Scientist: What is the target, and where is the site?

Colleague: It is a PPPDE domain-containing protein from Nematocida, possibly a single domain. The site is a largely hydrophobic surface formed by helices and adjoining loops.

Scientist: The target sequence is: MASVQLWVYNIGNDAALEMIRAALGVKIEGIWHTSLYVYEKEYYFMSGIRKDLPGTSPFGAPVKKIDLGDTEVTEKEFAEYLEVINDLYTEGTYHIIRHNCNHFTNEISLRLVNKQVPAYIMDVAKLFEDTPFEVFLSGITPGIQ

The starting antibody Fv, numbered sequentially along each chain, is: VH: EVKLEESGGGLVQPGGSMKLSCAASGFSSLLPQVDWVRQSPEKGLEWVAEIFIFLGFQAIHYAESVKGRFTVSRDDSKSSVYLQMNSLRAEDTGIYYCSGLFARYWGQGTLVTVSA VL: QVVLTQSPGIMSASPGEKVTITCSASSSVKFMYWFQQKPGTSPKLWIYSASKLASGVPARFRGSGSGTSYSLTISRMEAEDAATYYCQQLGSYPYTFGGGTKLEIK

Here is the predicted structure of the unmutated complex.
Amino acid sequence: MASVQLWVYNIGNDAALEMIRAALGVKIEGIWHTSLYVYEKEYYFMSGIRKDLPGTSPFGAPVKKIDLGDTEVTEKEFAEYLEVINDLYTEGTYHIIRHNCNHFTNEISLRLVNKQVPAYIMDVAKLFEDTPFEVFLSGITPGIQ
Amino acid sequence: EVKLEESGGGLVQPGGSMKLSCAASGFSSLLPQVDWVRQSPEKGLEWVAEIFIFLGFQAIHYAESVKGRFTVSRDDSKSSVYLQMNSLRAEDTGIYYCSGLFARYWGQGTLVTVSA
Amino acid sequence: QVVLTQSPGIMSASPGEKVTITCSASSSVKFMYWFQQKPGTSPKLWIYSASKLASGVPARFRGSGSGTSYSLTISRMEAEDAATYYCQQLGSYPYTFGGGTKLEIK
């Protein structure tokens, strides 16, 4: 049994949130990136599937850590699973709206503990669908600003 | 409420230069997305350029007819966006508008006349 | 670059008539905006994302279409609707405009 946590990072800023409110009429609290902490490692999707020492990703400190419960999946079984899905989560498949870090986190959360990433995290990217934000955002490579 | 105001238009000779300003008020200290759009009787509305800043990323794009001659810049301390126009041609004549937040706000326009 | 062709270039309509203005794109686009402009004024965003009405736009206006074919419809023409209407695609740079349709009241 291994403990699984969702780590939540806020990549938004006041200017971005104000622009969303002004342009789309929606008030949101943040723009979120997530990772999973399990097996003493932090797993996330950025230029492919990443497995790093906890707290070493370029997103700073998480604003929230959510306990998702325990998994009976072993680290070896999880590594084998990541190899199976590896072609779904590459630099070439990344899409900031439709196939982003939170989609990966949601998939592995379902696999390990049968729980979804909270809707308020997943729903932010949906705000940009069918807006000119989609054109701008679809051209961006994820990274540190 | 957000308000945009263009300035800097006037008469200029072919080959000359001119700098237009778009001053914003009513939006925080940043003007995150601005288009320049021009209008003439011959061509109607013509998109000229965009500057878009979001989540620390910036993109600037130009219409092919102005690429290499026009430059968009911004000064956040003045809440202003600029259009530097060089090597002006008669076909650049028109009313120049700035438009913000995906065309939700427009200035009144400033007239640019390129004539010998 | 995507070329937008508006049709008709000029039309007249009597009060109460249904009006349809079309915008045809040279290639498929995801986002179409419509603008209303009256003489001596700046353009106003009228319809965005093909079908959504901008703030303050009367309900008699409707936008529709996808791909290469878009339209703006007025269910019942009113005198205040006389203006020039422009389409603009925002699916790819450059964000081109159509040539405009001048709508006059009879």

Colleague: All structures and binding verdicts here are computed, with no experiment behind them.

Scientist: What about heavy p.Gln33Leu with light p.Lys30Arg?

Colleague: Heavy Gln33 has no stable target contact, while light Lys30 forms a salt bridge with target Glu134, near the like-charged target Arg98. The design ranks about level with the start, which remains the incumbent. Leucine finds no partner, and arginine preserves both charge interactions.

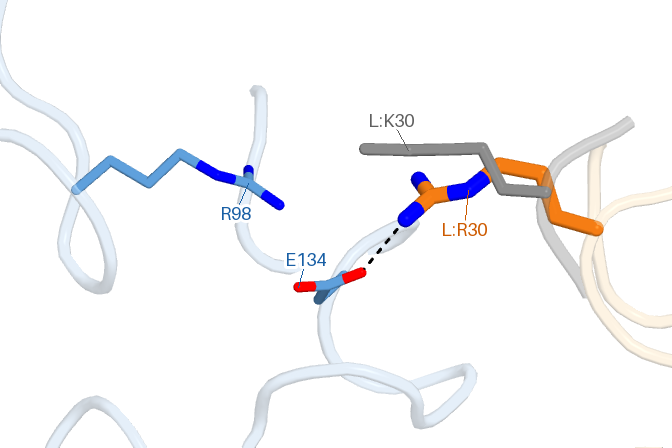
Light p.Lys30Arg near target Arg98 and Glu134, with the old side chain gray, the new one orange and target residues blue. Dashes in these pictures mark polar contacts in a single prediction; some don't hold up in repeat predictions, and the text doesn't count them.

Scientist: And heavy p.Ile53Pro with light p.Phe31Ala?

Colleague: Heavy Ile53 grazes target Met19; light Phe31 lies against target Asp130, Thr131, Glu134 and Val135. The calculation has no real preference, so the incumbent stays. Proline still grazes Met19, and alanine only brushes Asp130. The ring seems dispensable, though contacts gained elsewhere may compensate.

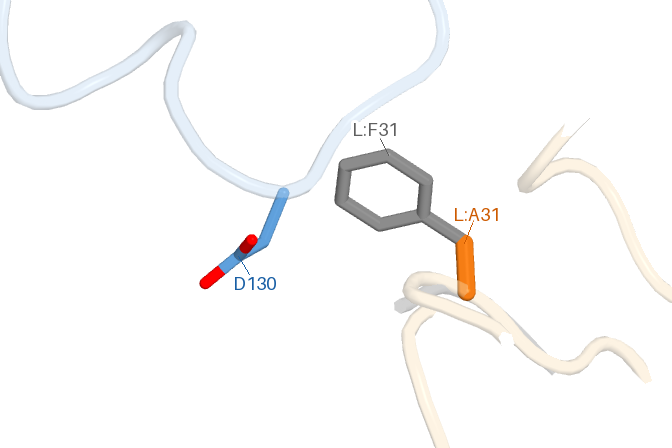
Light p.Phe31Ala beside target Asp130, with the old binder superimposed on the new pose.

Scientist: How does heavy p.Phe54Ile/p.Leu55Tyr fare?

Colleague: Heavy Phe54 nestles among target Ala16, Met19, Ile20, Phe128, Phe133, Phe136 and Leu137, and heavy Leu55 meets target Ala16 and Ile31. The pair is strongly disfavored by the calculation, which cannot place the antibody reliably. Isoleucine may underfill the hydrophobic pocket, or tyrosine may crowd its edge.

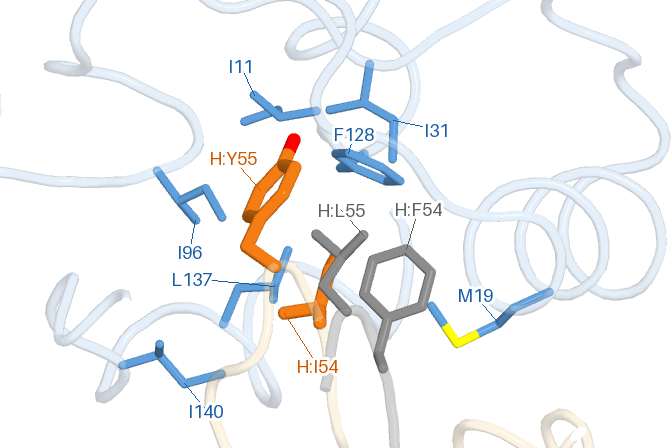
Heavy p.Phe54Ile/p.Leu55Tyr amid target residues including Met19, Ile31, Phe128 and Leu137.

Scientist: What happens with heavy p.Phe102Ala/p.Ala103Gly?

Colleague: Heavy Phe102 rests on target Pro132 and Phe133, while heavy Ala103 makes no lasting contact. This design ranks better and becomes the incumbent. Ala102 meets target Phe136, as do heavy Gln33 and Glu50, and heavy Phe52 reaches target Leu137. Gly103 has no steady partner but may let the loop settle differently; neither substitution can take sole credit.

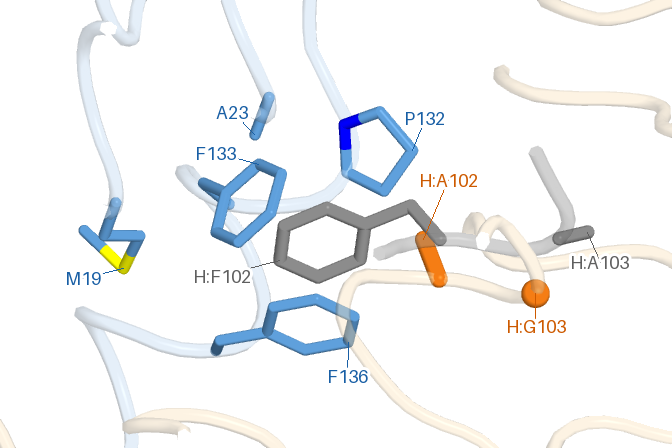
Heavy p.Phe102Ala/p.Ala103Gly near target Met19, Ala23, Pro132, Phe133 and Phe136.

Scientist: What of heavy p.Tyr105Ser with light p.Phe31Ile?

Colleague: Heavy Tyr105 skims target Ala22, and light Phe31 now covers target Asp130, Thr131, Pro132 and Val135. Predicted binding hardly changes, and the incumbent stands. Serine loses the glancing contact, while isoleucine keeps all but Val135, again suggesting that light position 31 needs no ring.

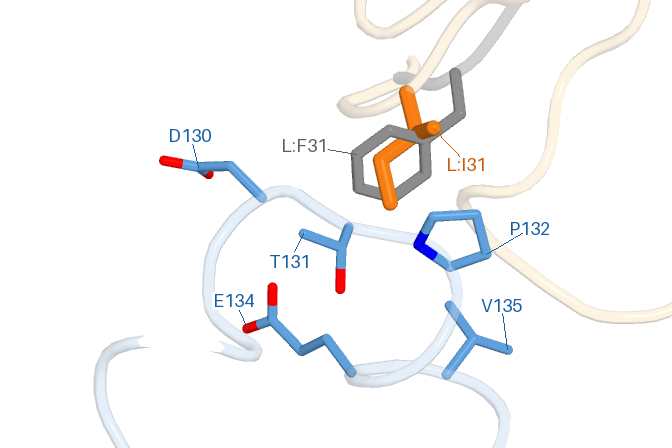
Light p.Phe31Ile beside target Asp130, Thr131, Pro132, Glu134 and Val135.

Scientist: And heavy p.Pro32Tyr/p.Ala102Phe?

Colleague: Heavy Pro32 touches target Met19, and heavy Ala102 touches target Phe136. The pair is predicted to improve binding and is carried forward. The pose shifts: Phe102 regains target Pro132 and Phe133, Tyr32 has no steady contact, and heavy Ser28 hydrogen-bonds to target Asn13 instead of Glu18. Since phenylalanine returns in a better design, its removal may not explain the earlier gain.

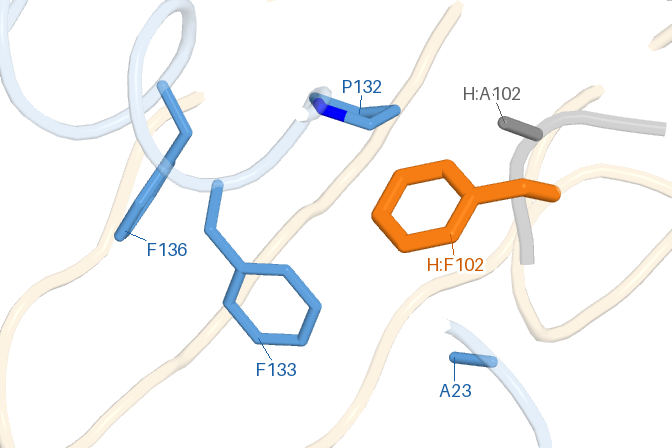
Heavy p.Ala102Phe near target Ala23, Pro132, Phe133 and Phe136.

Scientist: How about heavy p.Leu55Thr with light p.Tyr95Ile?

Colleague: Heavy Leu55 contacts target Ile31 and Ile96; light Tyr95 contacts target Val135. This one ranks worse and is dropped. Threonine meets target Ile11 and Ile31, and light Ile95 meets target Phe136. Heavy Phe54 loses target Ile20, Phe133 and Phe136, so disturbed packing of that ring is a plausible cause.

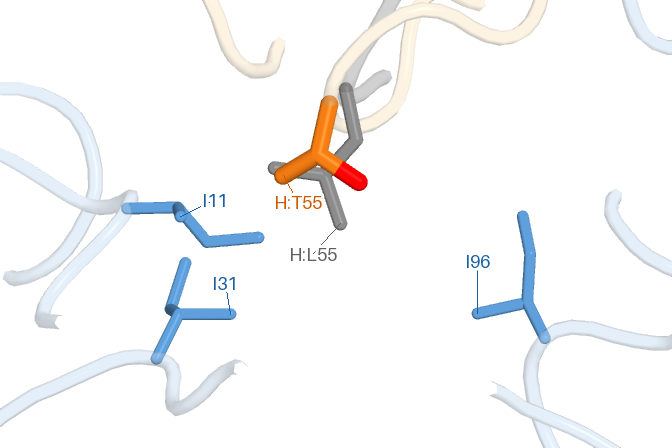
Heavy p.Leu55Thr near target Ile11, Ile31 and Ile96.

Scientist: What does heavy p.Leu31Pro with light p.Gly91Glu do?

Colleague: Heavy Leu31 leans on target Met19 and Phe133, and light Gly91 just reaches target Val135. By the model, this design is far less likely to bind, and its placement is uncertain. Proline may distort the heavy loop, or glutamate may bring unwelcome bulk and charge near a nonpolar surface.

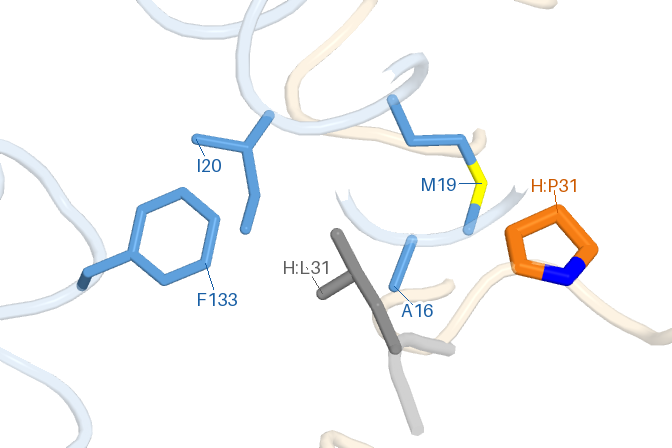
Heavy p.Leu31Pro near target Ala16, Met19, Ile20 and Phe133, superimposed on the earlier pose.

Scientist: And heavy p.Phe52Leu/p.Leu101Asp?

Colleague: Heavy Phe52 sits against target Phe133 and Phe136, and heavy Leu101 against target Met19 and Ala23. The design ranks far worse, with no dependable docking. Losing aromatic packing could be responsible, as could stripping water from a charged aspartate at a greasy surface.

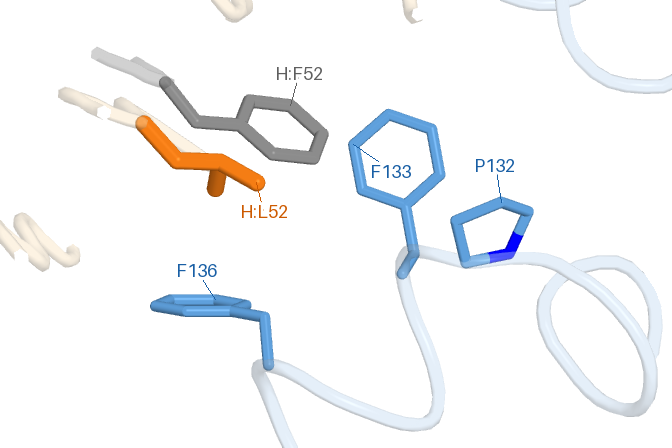
Heavy p.Phe52Leu near target Pro132, Phe133 and Phe136.

Scientist: What about heavy p.Leu31Lys/p.Phe57Trp with light p.Phe31Ala/p.Ser92Phe?

Colleague: Heavy Leu31 touches target Met19 and Phe133, and heavy Phe57 touches target Phe136 and Ile140. Light Phe31 spans target Asp130 to Pro132 plus Val135, which light Ser92 grazes. The calculation favors this combination, making it the incumbent.

Trp57 keeps both partners, light Ala31 skims Asp130, and heavy Lys31 and light Phe92 have no stable contacts. In a shifted pose, heavy Phe27 gains target Glu18 and Ala22, and heavy Ser28 hydrogen-bonds to Glu18 again. The broader tryptophan ring or the repositioning may help, but neither is isolated.

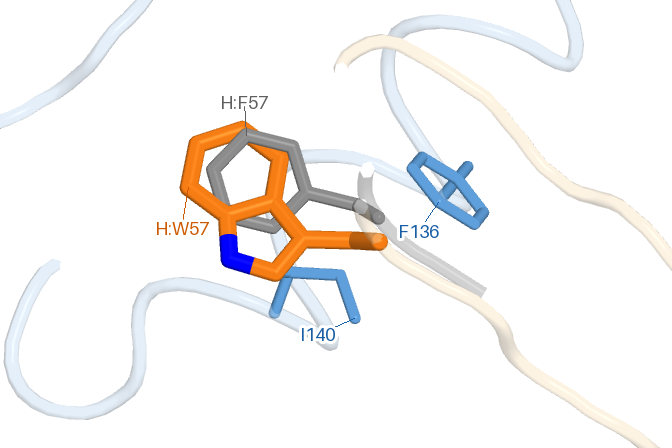
Heavy p.Phe57Trp beside target Phe136 and Ile140, with the old binder superimposed on the new pose.

Scientist: How does heavy p.Ile53Val/p.Arg104Lys compare?

Colleague: Heavy Ile53 brushes target Met19; heavy Arg104 lies against target Ala22 and Ala23, hydrogen-bonding to both backbones. The ranking is essentially unchanged, so the incumbent holds. Valine still brushes Met19, and lysine keeps the bond to Ala22, which may suffice.

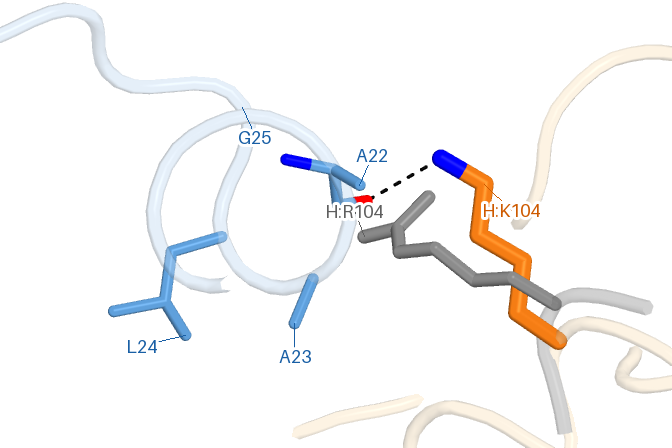
Heavy p.Arg104Lys near target Ala22, Ala23, Leu24 and Gly25.

Scientist: And heavy p.Phe52Glu/p.Leu55Glu?

Colleague: Heavy Phe52 contacts target Met19, Phe133 and Phe136, and heavy Leu55 contacts target Ala16 and Ile31. The pair is predicted to impair binding severely, leaving no trustworthy pose. These hydrophobic partners probably cannot compensate two carboxylates for lost water.

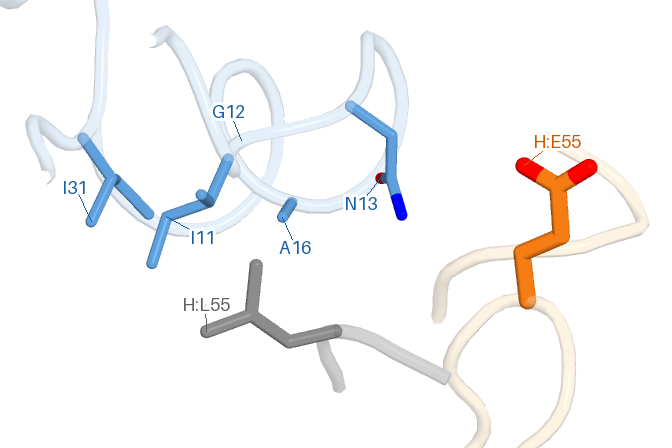
Heavy p.Leu55Glu near target Ile11, Ala16 and Ile31, superimposed on the earlier pose.

Scientist: What of heavy p.Tyr32Arg/p.Leu55Phe/p.Ala59Asn with light p.Leu90Tyr?

Colleague: Heavy Tyr32 now rests on target Ala15 and Met19, heavy Leu55 on target Ala16 and Ile31, heavy Ala59 on target Phe136, and light Leu90 on target Pro132. The calculation strongly disfavors the design. Arg32 loses Ala15, as does heavy Ser29, but the other replacements keep their partners, and Phe55 adds target Gly12. These modest changes do not explain so large a drop.

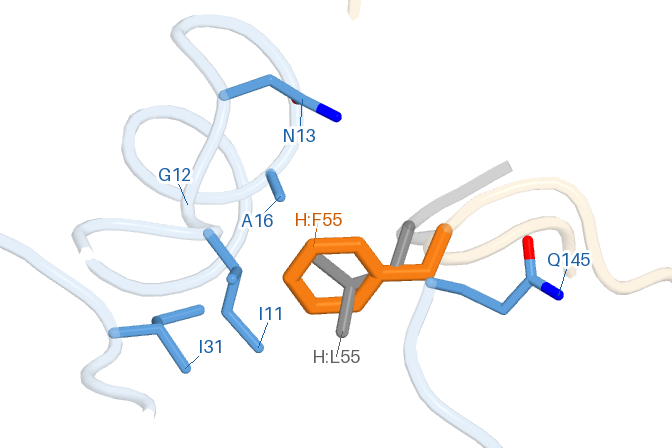
Heavy p.Leu55Phe among target residues including Gly12, Ala16 and Ile31.

Scientist: And heavy p.Ile53Phe/p.Leu101Gly with light p.Tyr48Gly/p.Tyr95Arg?

Colleague: Heavy Leu101 presses on target Met19, which heavy Ile53 grazes. Light Tyr48, in the framework, skims target Ala23, Leu24 and Gly25, and light Tyr95 skims target Pro132 and Val135. The design ranks much worse, and no reliable complex emerges. The glycines may remove structural support, or arginine may suit its nonpolar surroundings poorly.

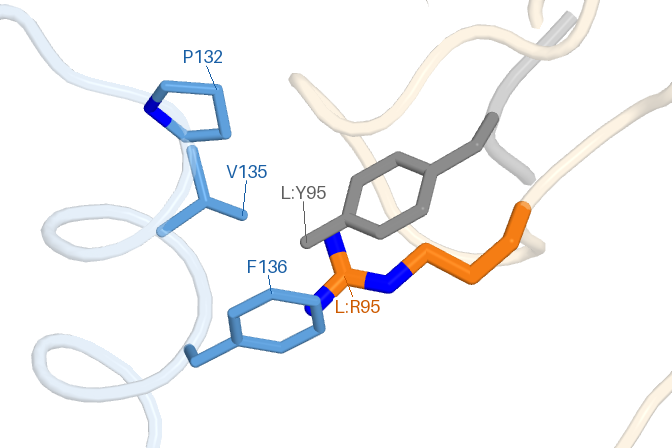
Light p.Tyr95Arg near target Pro132, Val135 and Phe136.

Scientist: Which design is best overall?

Colleague: The incumbent, carrying heavy p.Leu31Lys/p.Pro32Tyr/p.Phe57Trp/p.Ala103Gly and light p.Phe31Ala/p.Ser92Phe. It ranks far better than the start, with a confidently predicted interface.

Its sequence is: VH: EVKLEESGGGLVQPGGSMKLSCAASGFSSLKYQVDWVRQSPEKGLEWVAEIFIFLGWQAIHYAESVKGRFTVSRDDSKSSVYLQMNSLRAEDTGIYYCSGLFGRYWGQGTLVTVSA VL: QVVLTQSPGIMSASPGEKVTITCSASSSVKAMYWFQQKPGTSPKLWIYSASKLASGVPARFRGSGSGTSYSLTISRMEAEDAATYYCQQLGFYPYTFGGGTKLEIK

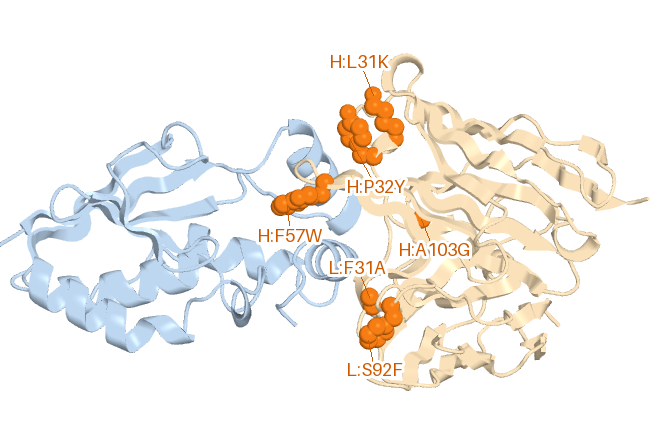
The final complex, with the target pale blue, the binder pale orange and side chains differing from the start as orange spheres.

Scientist: So what does this target want?

Colleague: The predictions favor an aromatic core: heavy Phe52 and Phe54 against target Phe133, Phe136 and their neighbors, heavy Trp57 over target Phe136 and Ile140, and heavy Phe102 by target Pro132, although alanine also serves there. Leucine suits heavy 55, facing target Ala16 and Ile31, and heavy 101, facing target Met19. At the rim, heavy Ser28 and Ser29 hydrogen-bond to target Glu18, heavy 104 offers arginine or lysine to the target backbone, and light 31 tolerates smaller side chains.

Avoid acidic residues against the hydrophobic patch, and be wary of replacing heavy Phe52, Phe54, Leu55 or Leu101. Every design that does so ranks worse, though each changes several positions, leaving individual blame uncertain.